# A Minibinder for *Marinomonas* Diguanylate Cyclase

The target is a diguanylate cyclase from *Marinomonas*; the sequence shown may be only one domain of it.

Target sequence: MQKFDFQEFVTALDAGQQAHLEWSRRILRCTVLRSFPDDDVMHNDAHHLCQFGQFLAQHLITFTSINAEQTQRLVTVHQQMHDTIRNLARPISQGLAGNIEDLEHFERCQAELIDHLAYFKTQAIYHYTQIDNLTGLPLRQRLIQEFRGQQQQCSGALALMFIDVDHFKSINDLYGHNMGDTVLQQLVLRIHDVLNIDQSMYRYGGEEFIIMLCAAQVKQAEALAELIRHTVYHTPIVHQDDATIQISVTIGVALARHQEPLVSVIERADKAMYYGKQHGRNRVINADHITLENKS

Starting binder sequence: SMYKEILKLLRRYFSSEFDEEQLEKIAVLIENSGVSSEEALKLIEEAGKEGTEDSMFELLRFLQRNEKKRKLSKSFFSLFS

A model of the two together, with the target as the first chain:
Amino acid sequence: MQKFDFQEFVTALDAGQQAHLEWSRRILRCTVLRSFPDDDVMHNDAHHLCQFGQFLAQHLITFTSINAEQTQRLVTVHQQMHDTIRNLARPISQGLAGNIEDLEHFERCQAELIDHLAYFKTQAIYHYTQIDNLTGLPLRQRLIQEFRGQQQQCSGALALMFIDVDHFKSINDLYGHNMGDTVLQQLVLRIHDVLNIDQSMYRYGGEEFIIMLCAAQVKQAEALAELIRHTVYHTPIVHQDDATIQISVTIGVALARHQEPLVSVIERADKAMYYGKQHGRNRVINADHITLENKS
Amino acid sequence: SMYKEILKLLRRYFSSEFDEEQLEKIAVLIENSGVSSEEALKLIEEAGKEGTEDSMFELLRFLQRNEKKRKLSKSFFSLFS
């Protein structure tokens, strides 16, 4: 989710919440005035036709990426609220007494809908404050929050890749920091192009990135790391229409052991990456395949 | 097995470009790419027509992009069924 898309998303959530709070007011008017609500309420497909329903459909991937189960419940309760208000309003508009069970059902649906909207707004704000403005990537704190859950969900082996841009200081020294920022932005786009939706990338430091994935075995993570390295090396950074800069990355790969804390996995991947930098850069090193000698 | 069939074709078309350890790692990545055995072998044969390092990495990028599209479509569809 891009930064301006985030602000638009939260604004639309607020508008949706406000619109559905107004439905209680509209039902009160129907009761007092003994009148039909407008067609936007009474239409059988009102949940698809209302502005929030269209917003929900347009941003379904964003809602799902935040929480798939809560998105399904939001879709369901939104439709139920529209259905319930029609059931409540119909006898009243015909001059008959309303049904208390219908009123109580509407109140429950409205309360649940508002709770879901508040949940998604809170999650959207939370994700925004943990997003790197330059690259759009989540920061290290989000990695910390997500690691334990991924360790529990992964049926194979949870792998971390520690990625560092080779000679990044030299790029900044030669071309300036604005060009260094462009390098990081294009690097992220190239890596994202070859990642699956469930393979997460984080900005860990200035030029350091972490990828977390559930792999069937370490060989899968190693092959993906090599694909990343190769893609970055063979897709030059474009800084003007007619000029390019070739960059490379060095990648350390570590498999999380059973109940191993995140800091330990990162340390092993970082040491492997550092070993790769000392042995020529532009390479992938498996943490389990190095021997760390303290003395020569 | 799917792994063994994949590795056999990789050896046939790419052994001049990659050593055995590299081909084994690539075979695991392809096996876990979410495509059927038949589709994987067909795609390897197509990349094998050129049989270069570049054709291998184009195949791997293609498989990653396709798996992403498939997972996005599956997630989207499940919300409406």
């Amino acid at each position: 989710m891009q930064k301006f898309d985030f602000q638009e998303f939260v604004t639309a959530l607020d508008a949706g919440q406000q619109a559905h709070l107004e439905w209680s007011r509209r039902i009160l008017r129907c009761t007092v005035l003994r009148s039909f609500p407008d067609d936007d309420v009474m239409h059988n497909d009102a949940h698809h036709l209302c502005q929030f329903g269209q917003f929900l459909a347009q941003h379904l991937i964003t809602f799902t990426s935040i929480n798939a189960e809560q998105t399904q419940r939001l879709v369901t309760v939104h439709q139920q609220m529209h259905d319930t208000i029609r059931n409540l309003a119909r006898p009243i508009s015909q001059g008959l007494a309303g049904n208390i069970e219908d009123l109580e059902h509407f109140e429950r649906c409205q309360a649940e809908l508002i709770d879901h909207l508040a949940y998604f707004k809170t999650q959207a704000i939370y994700h925004y404050t943990q997003i790197d403005n330059l690259t759009g990537l989540p920061l290290r704190q989000r990695l910390i929050q997500e690691f334990r859950g991924q360790q529990q969900q992964c049926s194979g082996a949870l792998a971390l890749m520690f990625i560092d841009v080779d000679h990044f200081k030299s790029i900044n020294d030669l071309y300036g920091h604005n060009m260094g920022d462009t390098v990081l932005q294009q690097l992220v786009l190239r890596i994202h192009d070859v990642l699956n939706i469930d393979q997460s990338m984080y900005r860990y430091g200035g030029e350091e990135f972490i990828i977390m994935l559930c792999a069937a075995q370490v060989k899968q993570a190693e092959a993906l790391a090599e694909l990343i390295r190769h893609t970055v090396y063979h897709t030059p950074i474009v800084h003007q229409d007619d000029a390019t800069i070739q960059i490379s990355v060095t990648i350390g790969v570590a498999l999380a052991r059973h109940q191993e804390p995140l800091v330990s996995v990162i340390e092993r991947a970082d040491k492997a990456m550092y070993y790769g930098k000392q042995h020529g850069r532009n390479r992938v090193i498996n943490a389990d395949h190095i021997t760390l000698e303290n003395k020569s | 097995s799917m792994y063994k069939e994949i590795l056999k074709l990789l050896r046939r078309y790419f052994s001049s470009e990659f050593d055995e350890e590299q081909l084994e790692k690539i075979a695991v990545l392809i096996e876990n790419s979410g495509v059927s055995s038949e589709e994987a072998l067909k795609l390897i044969e197509e990349a094998g027509k050129e049989g270069t390092e570049d054709s291998m990495f184009e195949l791997l990028r293609f498989l990653q992009r396709n798996e992403k599209k498939r997972k996005l479509s599956k997630s989207f569809f499940s919300l409406f069924s």

Every structure and every verdict on binding below was computed from a modelled interface; none was measured.

## Helix 4 at Val194, Leu227 and Thr231

The first candidate carried a single swap, R61S, in the middle of the binder's helix 4. It was predicted to be strongly damaging, so the starting design remained the baseline. In that baseline, Arg61 packed on the target's Val194 and Leu227 and hydrogen-bonded to its Thr231. With serine, the model no longer settled on a reliable placement for the binder. The likely reason is size: serine is too short to replace arginine's long, charged side chain.

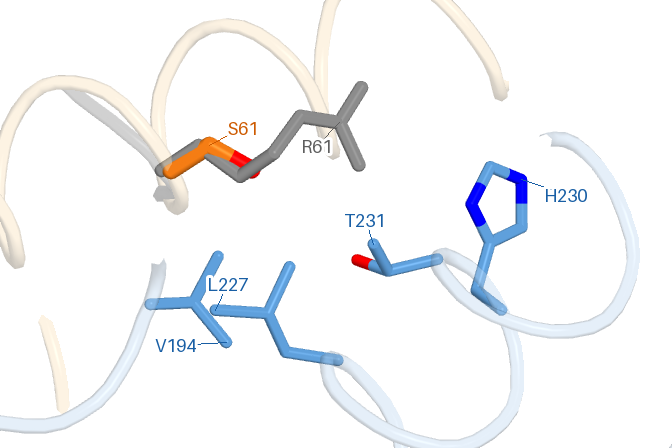
R61S beside the target's Val194, Leu227, His230 and Thr231, with the old side chain in gray, the new one in orange and the target's residues in blue. These views use one predicted model apiece and draw its polar contacts as dashes; the discussion ignores those that don't recur across predictions.

## Helix 2 at Lys219 and Glu222, with Leu60 opposite Leu227

The next candidate joined K25R + L60A, one swap on helix 2 and one on helix 4. It underperformed the baseline by a wide margin in silico, and neither swap was kept. Lys25 had packed on the target's Lys219 and Glu222, with a salt bridge to Glu222, while Leu60 had packed on the target's Leu227. The variant gave no dependable pose. Arginine keeps lysine's positive charge, whereas alanine gives up much of leucine's greasy bulk, which may have mattered more, but the pair was never separated.

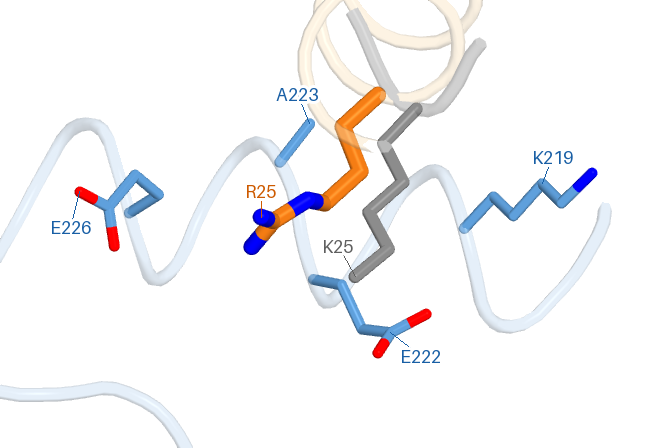
K25R, laid onto the earlier design's pose, near the target's Lys219, Glu222, Ala223 and Glu226.

V28A was tried alone, also on helix 2. It was predicted to be advantageous and joined the baseline. Val28 had packed on the target's Gln217, Lys219 and Gln220; Ala28 kept the first two contacts and lost the third. Fewer contacts do not explain a gain, though a smaller nonpolar side chain may suit these polar neighbors better.

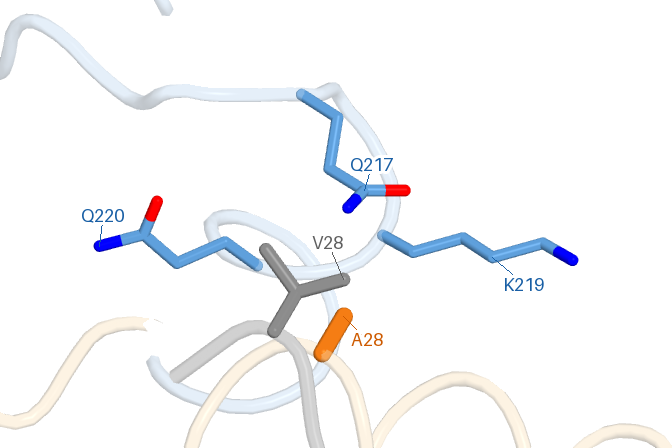
V28A beside the target's Gln217, Lys219 and Gln220.

## Helix 4 at Asn196 and Ile197

E67R + F80I placed both swaps on helix 4. The candidate underperformed in silico, and the baseline stood. Glu67 had hydrogen-bonded to the target's Asn196 and packed on it; Arg67 kept only the packing. Residue 80 had no steady target contact before or after. The lost hydrogen bond is a plausible cause, though the swaps were tested together.

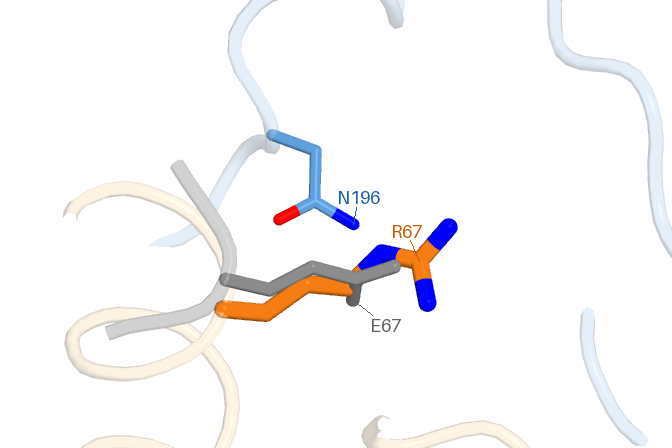
E67R beside the target's Asn196.

L60S + L72I also paired two helix 4 positions. It was predicted to be strongly damaging and was dropped. Leu60 had packed on the target's Leu227 and Leu72 on its Ile197, but the variant had no trustworthy pose. Serine is small and polar, a poor substitute for leucine against a nonpolar neighbor, while isoleucine is still greasy. That points toward position 60 without proving it.

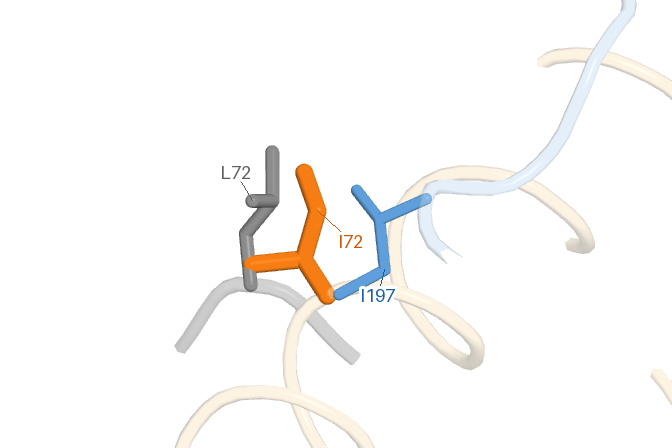
L72I, laid onto the earlier design's pose, beside the target's Ile197.

## Helix 4 from Glu226 to Ile197

F57Y + K68R came next, and this candidate outperformed the baseline in silico, so both swaps were carried forward. Tyr57 still packed on the target's Leu227 and His230 but no longer on Glu226. Arg68 kept the hydrogen bonds that Lys68 had made to the backbone of His192 and Leu195, and added one to the backbone of Asp193, as well as packing there. Arginine's greater hydrogen-bonding capacity may have helped, but the gain belongs to the pair.

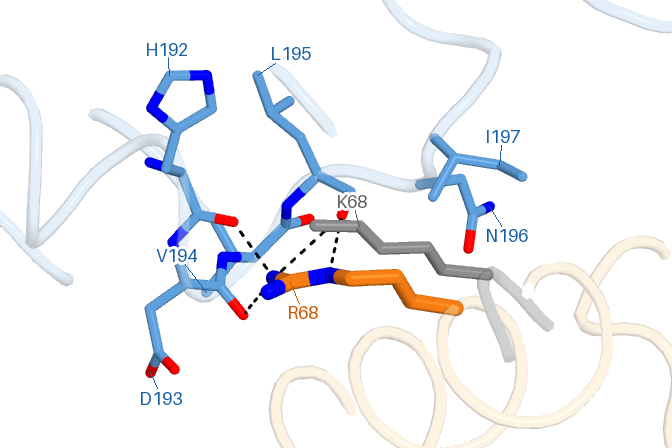
K68R among the target's His192, Asp193, Val194, Leu195, Asn196 and Ile197.

Y57F + R65F + L72I followed. The trio was predicted to be strongly damaging, and none of it was retained. Phe57 packed on the target's Glu226, Leu227 and His230, and Ile72 still packed on its Ile197. Arg65, however, had formed a salt bridge with the target's Asp193, and Phe65 found no steady partner; the whole pose also shifted. An uncharged ring cannot pair with an acid, which makes R65F a reasonable suspect but not an isolated one.

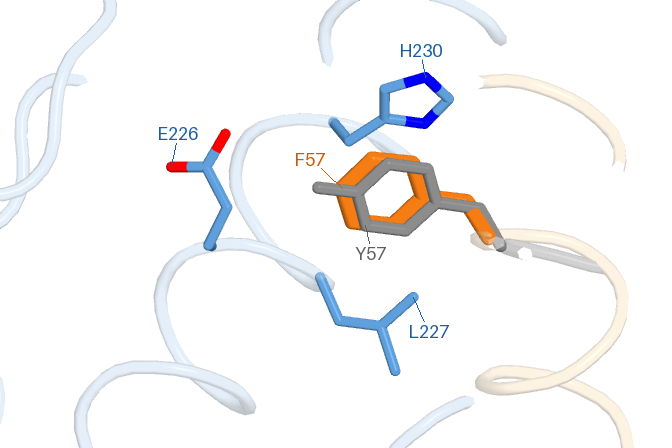
Y57F beside the target's Glu226, Leu227 and His230.

D54E + E67S + S75R was another helix 4 trio. It was predicted to be advantageous, and all three swaps entered the baseline. Asp54 had made only marginal contact with the target's His230, and Glu54 made none that lasted. Ser67 held the hydrogen bond to the target's Asn196 but lost the packing. Arg75 newly packed on the target's Ile197, where Ser75 had reached nothing, while Lys71 lost its packing on the target's Asp198. Arginine's longer side chain may account for the new contact, though not necessarily for the whole gain.

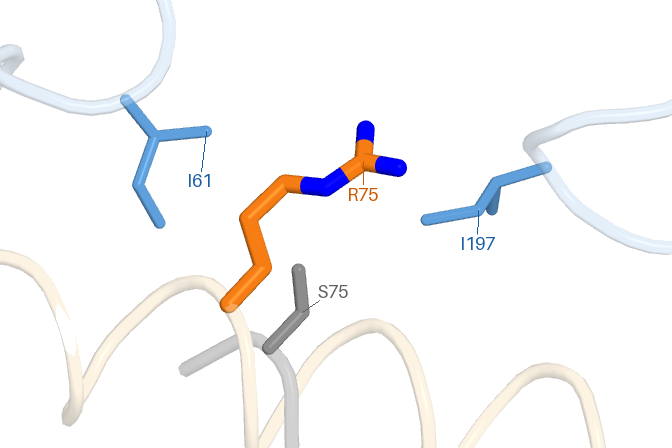
S75R near the target's Ile61 and Ile197.

## Leu60, Arg61 and the chain end

E21D + L60V put one swap on helix 2 and one on helix 4. It underperformed by a wide margin in silico, leaving the baseline unchanged. Asp21 lost a slight contact with the target's His289. Val60 still packed on the target's Leu227, yet Glu24 lost its packing on Lys219, and Ala28 its packing on Gln217 and Lys219. Valine's smaller bulk may support the interface less well, but the two swaps cannot be told apart.

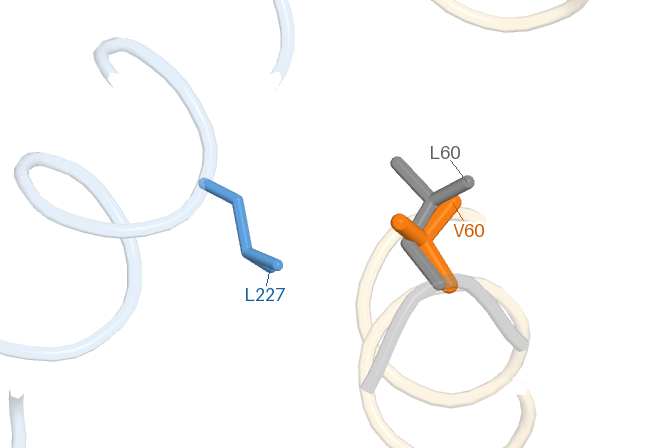
L60V beside the target's Leu227.

S33V + R61K + L79F combined a loop position with two on helix 4. It was predicted to be damaging and was not adopted. Residue 33 had no steady target contact with either side chain. Lys61 packed on the target's Val194 and Thr231 but lost the packing on Leu227 and the hydrogen bond to Thr231. Leu79 had packed on the target's Leu60 and Thr64; Phe79 only grazed its Gln2. The pose shifted and Ala28 lost its packing on Gln217. Keeping the positive charge at position 61 evidently did not preserve all of arginine's contacts.

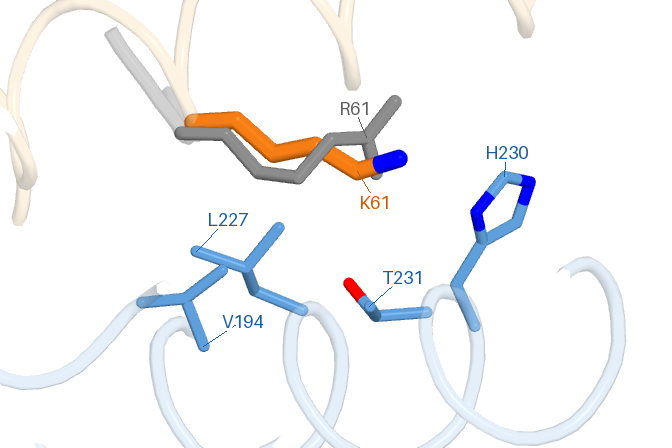
R61K beside the target's Val194, Leu227, His230 and Thr231.

## Helix 2 at Ala223, helix 4 at Val194

I26F + Q64M touched both helices. The candidate outperformed the baseline in silico, and both swaps were kept. Phe26 made light contact with the target's Ala223 and Glu226, where Ile26 had met only Ala223. Met64 gave up Gln64's hydrogen bond to the backbone of Val194 but still packed on that residue. Elsewhere, Tyr57 gained a hydrogen bond to the target's Glu226 and Arg68 gained packing on Asp193, while Arg68's own backbone lost its hydrogen bond to Asn196. A nonpolar methionine plausibly suits Val194, though the gain is shared with I26F.

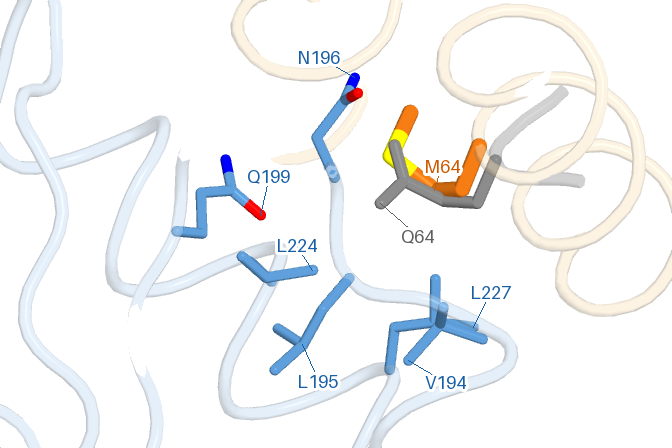
Q64M among the target's Val194, Leu195, Asn196, Gln199, Leu224 and Leu227.

N66Q + K74E changed two helix 4 positions without steady target contacts. It was predicted to be advantageous, and both swaps were carried forward. Neither new side chain reached the target. The one recorded gain was at Phe26, which now packed on the target's Glu226. These contacts do not explain the result.

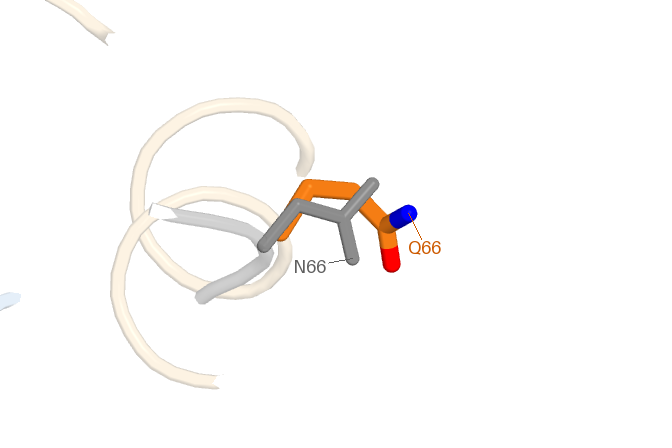
N66Q, with no target residue close enough to be drawn.

## Charged and aromatic contacts on both helices

E24W + E53H + Y57R spanned helices 2 and 4. It was predicted to be strongly damaging, and the baseline was retained. Glu24 had packed on the target's Lys219 and formed a salt bridge with it. Tyr57 had packed on Glu226, Leu227 and His230 and hydrogen-bonded to Glu226, while Glu53 had only brushed His230. The variant had no reliable pose. Tryptophan cannot replace glutamate's charge opposite a lysine, one possible cause among three swaps.

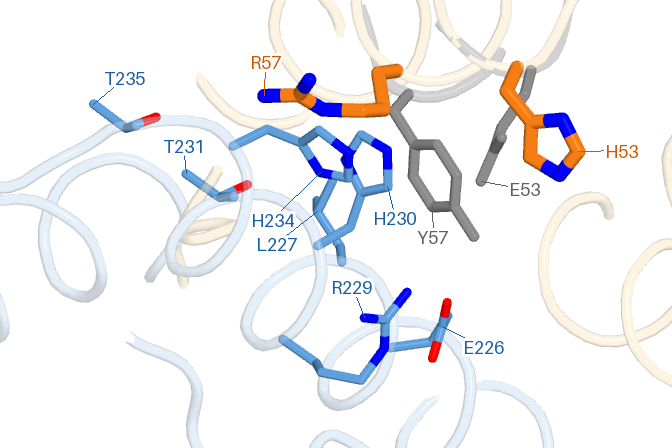
Y57R and E53H, laid onto the earlier design's pose, near the target's Glu226, Leu227, Arg229, His230, Thr231, His234 and Thr235.

R65L + K71Q altered two basic positions on helix 4. The pair underperformed in silico and was set aside. Leu65 lost the salt bridge to the target's Asp193. Gln71 lost the one to Asp198, though it hydrogen-bonded to the backbone of Ile197 and still packed on Asn196 and Ile197. Ala28 gained packing on Gln220, but Arg61 lost its hydrogen bond to Thr231, Arg68 its salt bridge with Asp193, and Leu79 its packing on Ile61. Removing two positive charges that faced acids is the likeliest explanation.

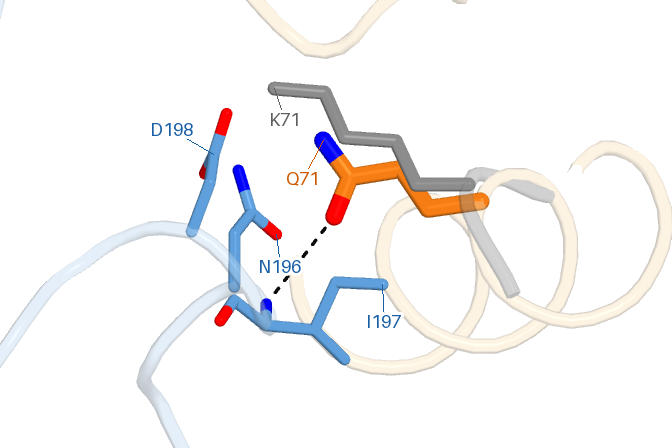
K71Q beside the target's Asn196, Ile197 and Asp198.

## Positions 28, 72 and 68

A28G + L72A trimmed one side chain on each helix. It was predicted to be strongly damaging, and the baseline stayed put. Gly28 lost the packing on the target's Gln217 and Lys219, and Ala72 made only faint contact with Ile197. Glu24, Lys25 and Leu79 also lost packing, on Lys219, Ala223 and Ile61 respectively. Lost nonpolar bulk fits the result, but its division between the two positions is unknown.

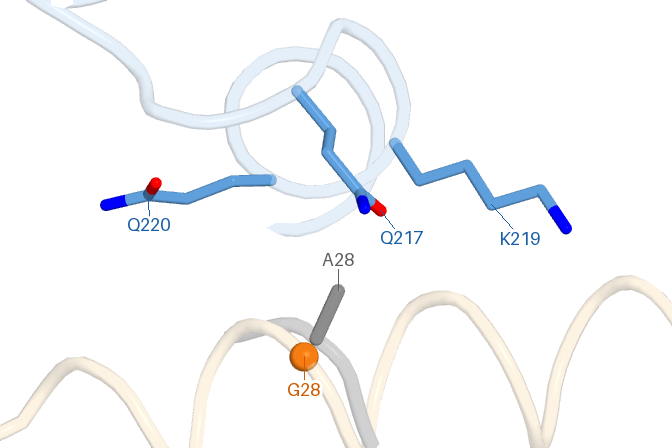
A28G beside the target's Gln217, Lys219 and Gln220.

R68K was tested alone on helix 4. It was predicted to be tolerated, performing about the same as the baseline, and was not carried forward. Lys68 kept the hydrogen bonds to the backbone of His192 and Leu195 and packed on Asn196, but lost the salt bridge, hydrogen bond and packing at Asp193, and the packing on Ile197. Both side chains are long and positively charged, which may be enough here.

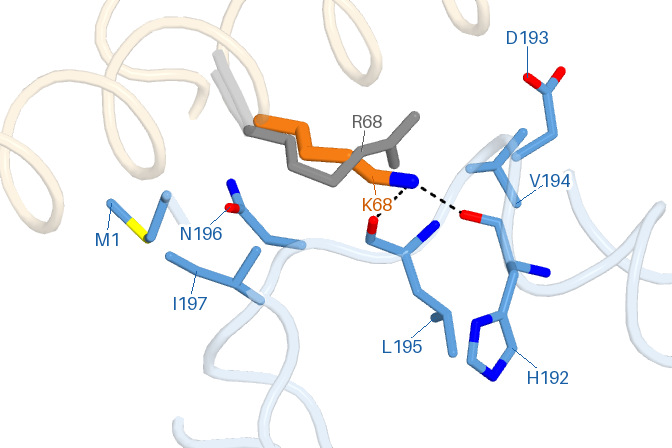
R68K among the target's Met1, His192, Asp193, Val194, Leu195, Asn196 and Ile197.

## The final complex

The best design was therefore the baseline that emerged from N66Q + K74E. It was predicted to be far superior to the starting binder, with a confident modelled interface.

Final binder sequence: SMYKEILKLLRRYFSSEFDEEQLEKFAALIENSGVSSEEALKLIEEAGKEGTEESMYELLRFLMRQSRKRKLSERFFSLFS

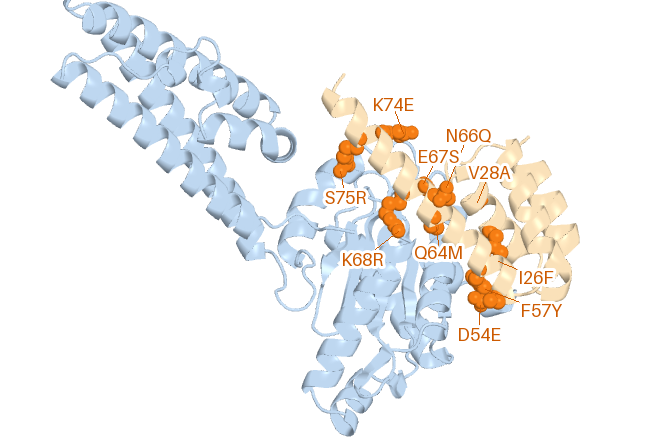
The whole final complex, with the target in pale blue, the binder in pale orange and the side chains that differ from the start as orange spheres.

## What this target wants from a binder

The predictions favor two helices with distinct jobs. On helix 2, they favor an acid at position 24 facing Lys219, a lysine at 25 facing Glu222, and a small nonpolar residue at 28. Alanine outperformed valine there in a clean test; glycine failed, but only alongside L72A.

On helix 4, Arg61 has the clearest support: serine alone was strongly damaging, and lysine appeared in a losing trio. Leucine is favored at 60, since alanine, serine and valine all sat in strongly damaging candidates, though never alone. Leucine at 72, facing Ile197, has similar but less certain support. Tyrosine at 57 and methionine at 64 arrived in winning pairs.

Basic side chains suit positions 65 and 71, opposite Asp193 and Asp198. At 68, arginine and lysine look interchangeable. At 67, serine retained the hydrogen bond to Asn196 that arginine lost.

The predictions advise against shortening Arg61, shrinking Leu60, or replacing the charged residues at 24, 65 and 71 with uncharged ones. Apart from R61S, those warnings rest on combined swaps and merit single-swap tests.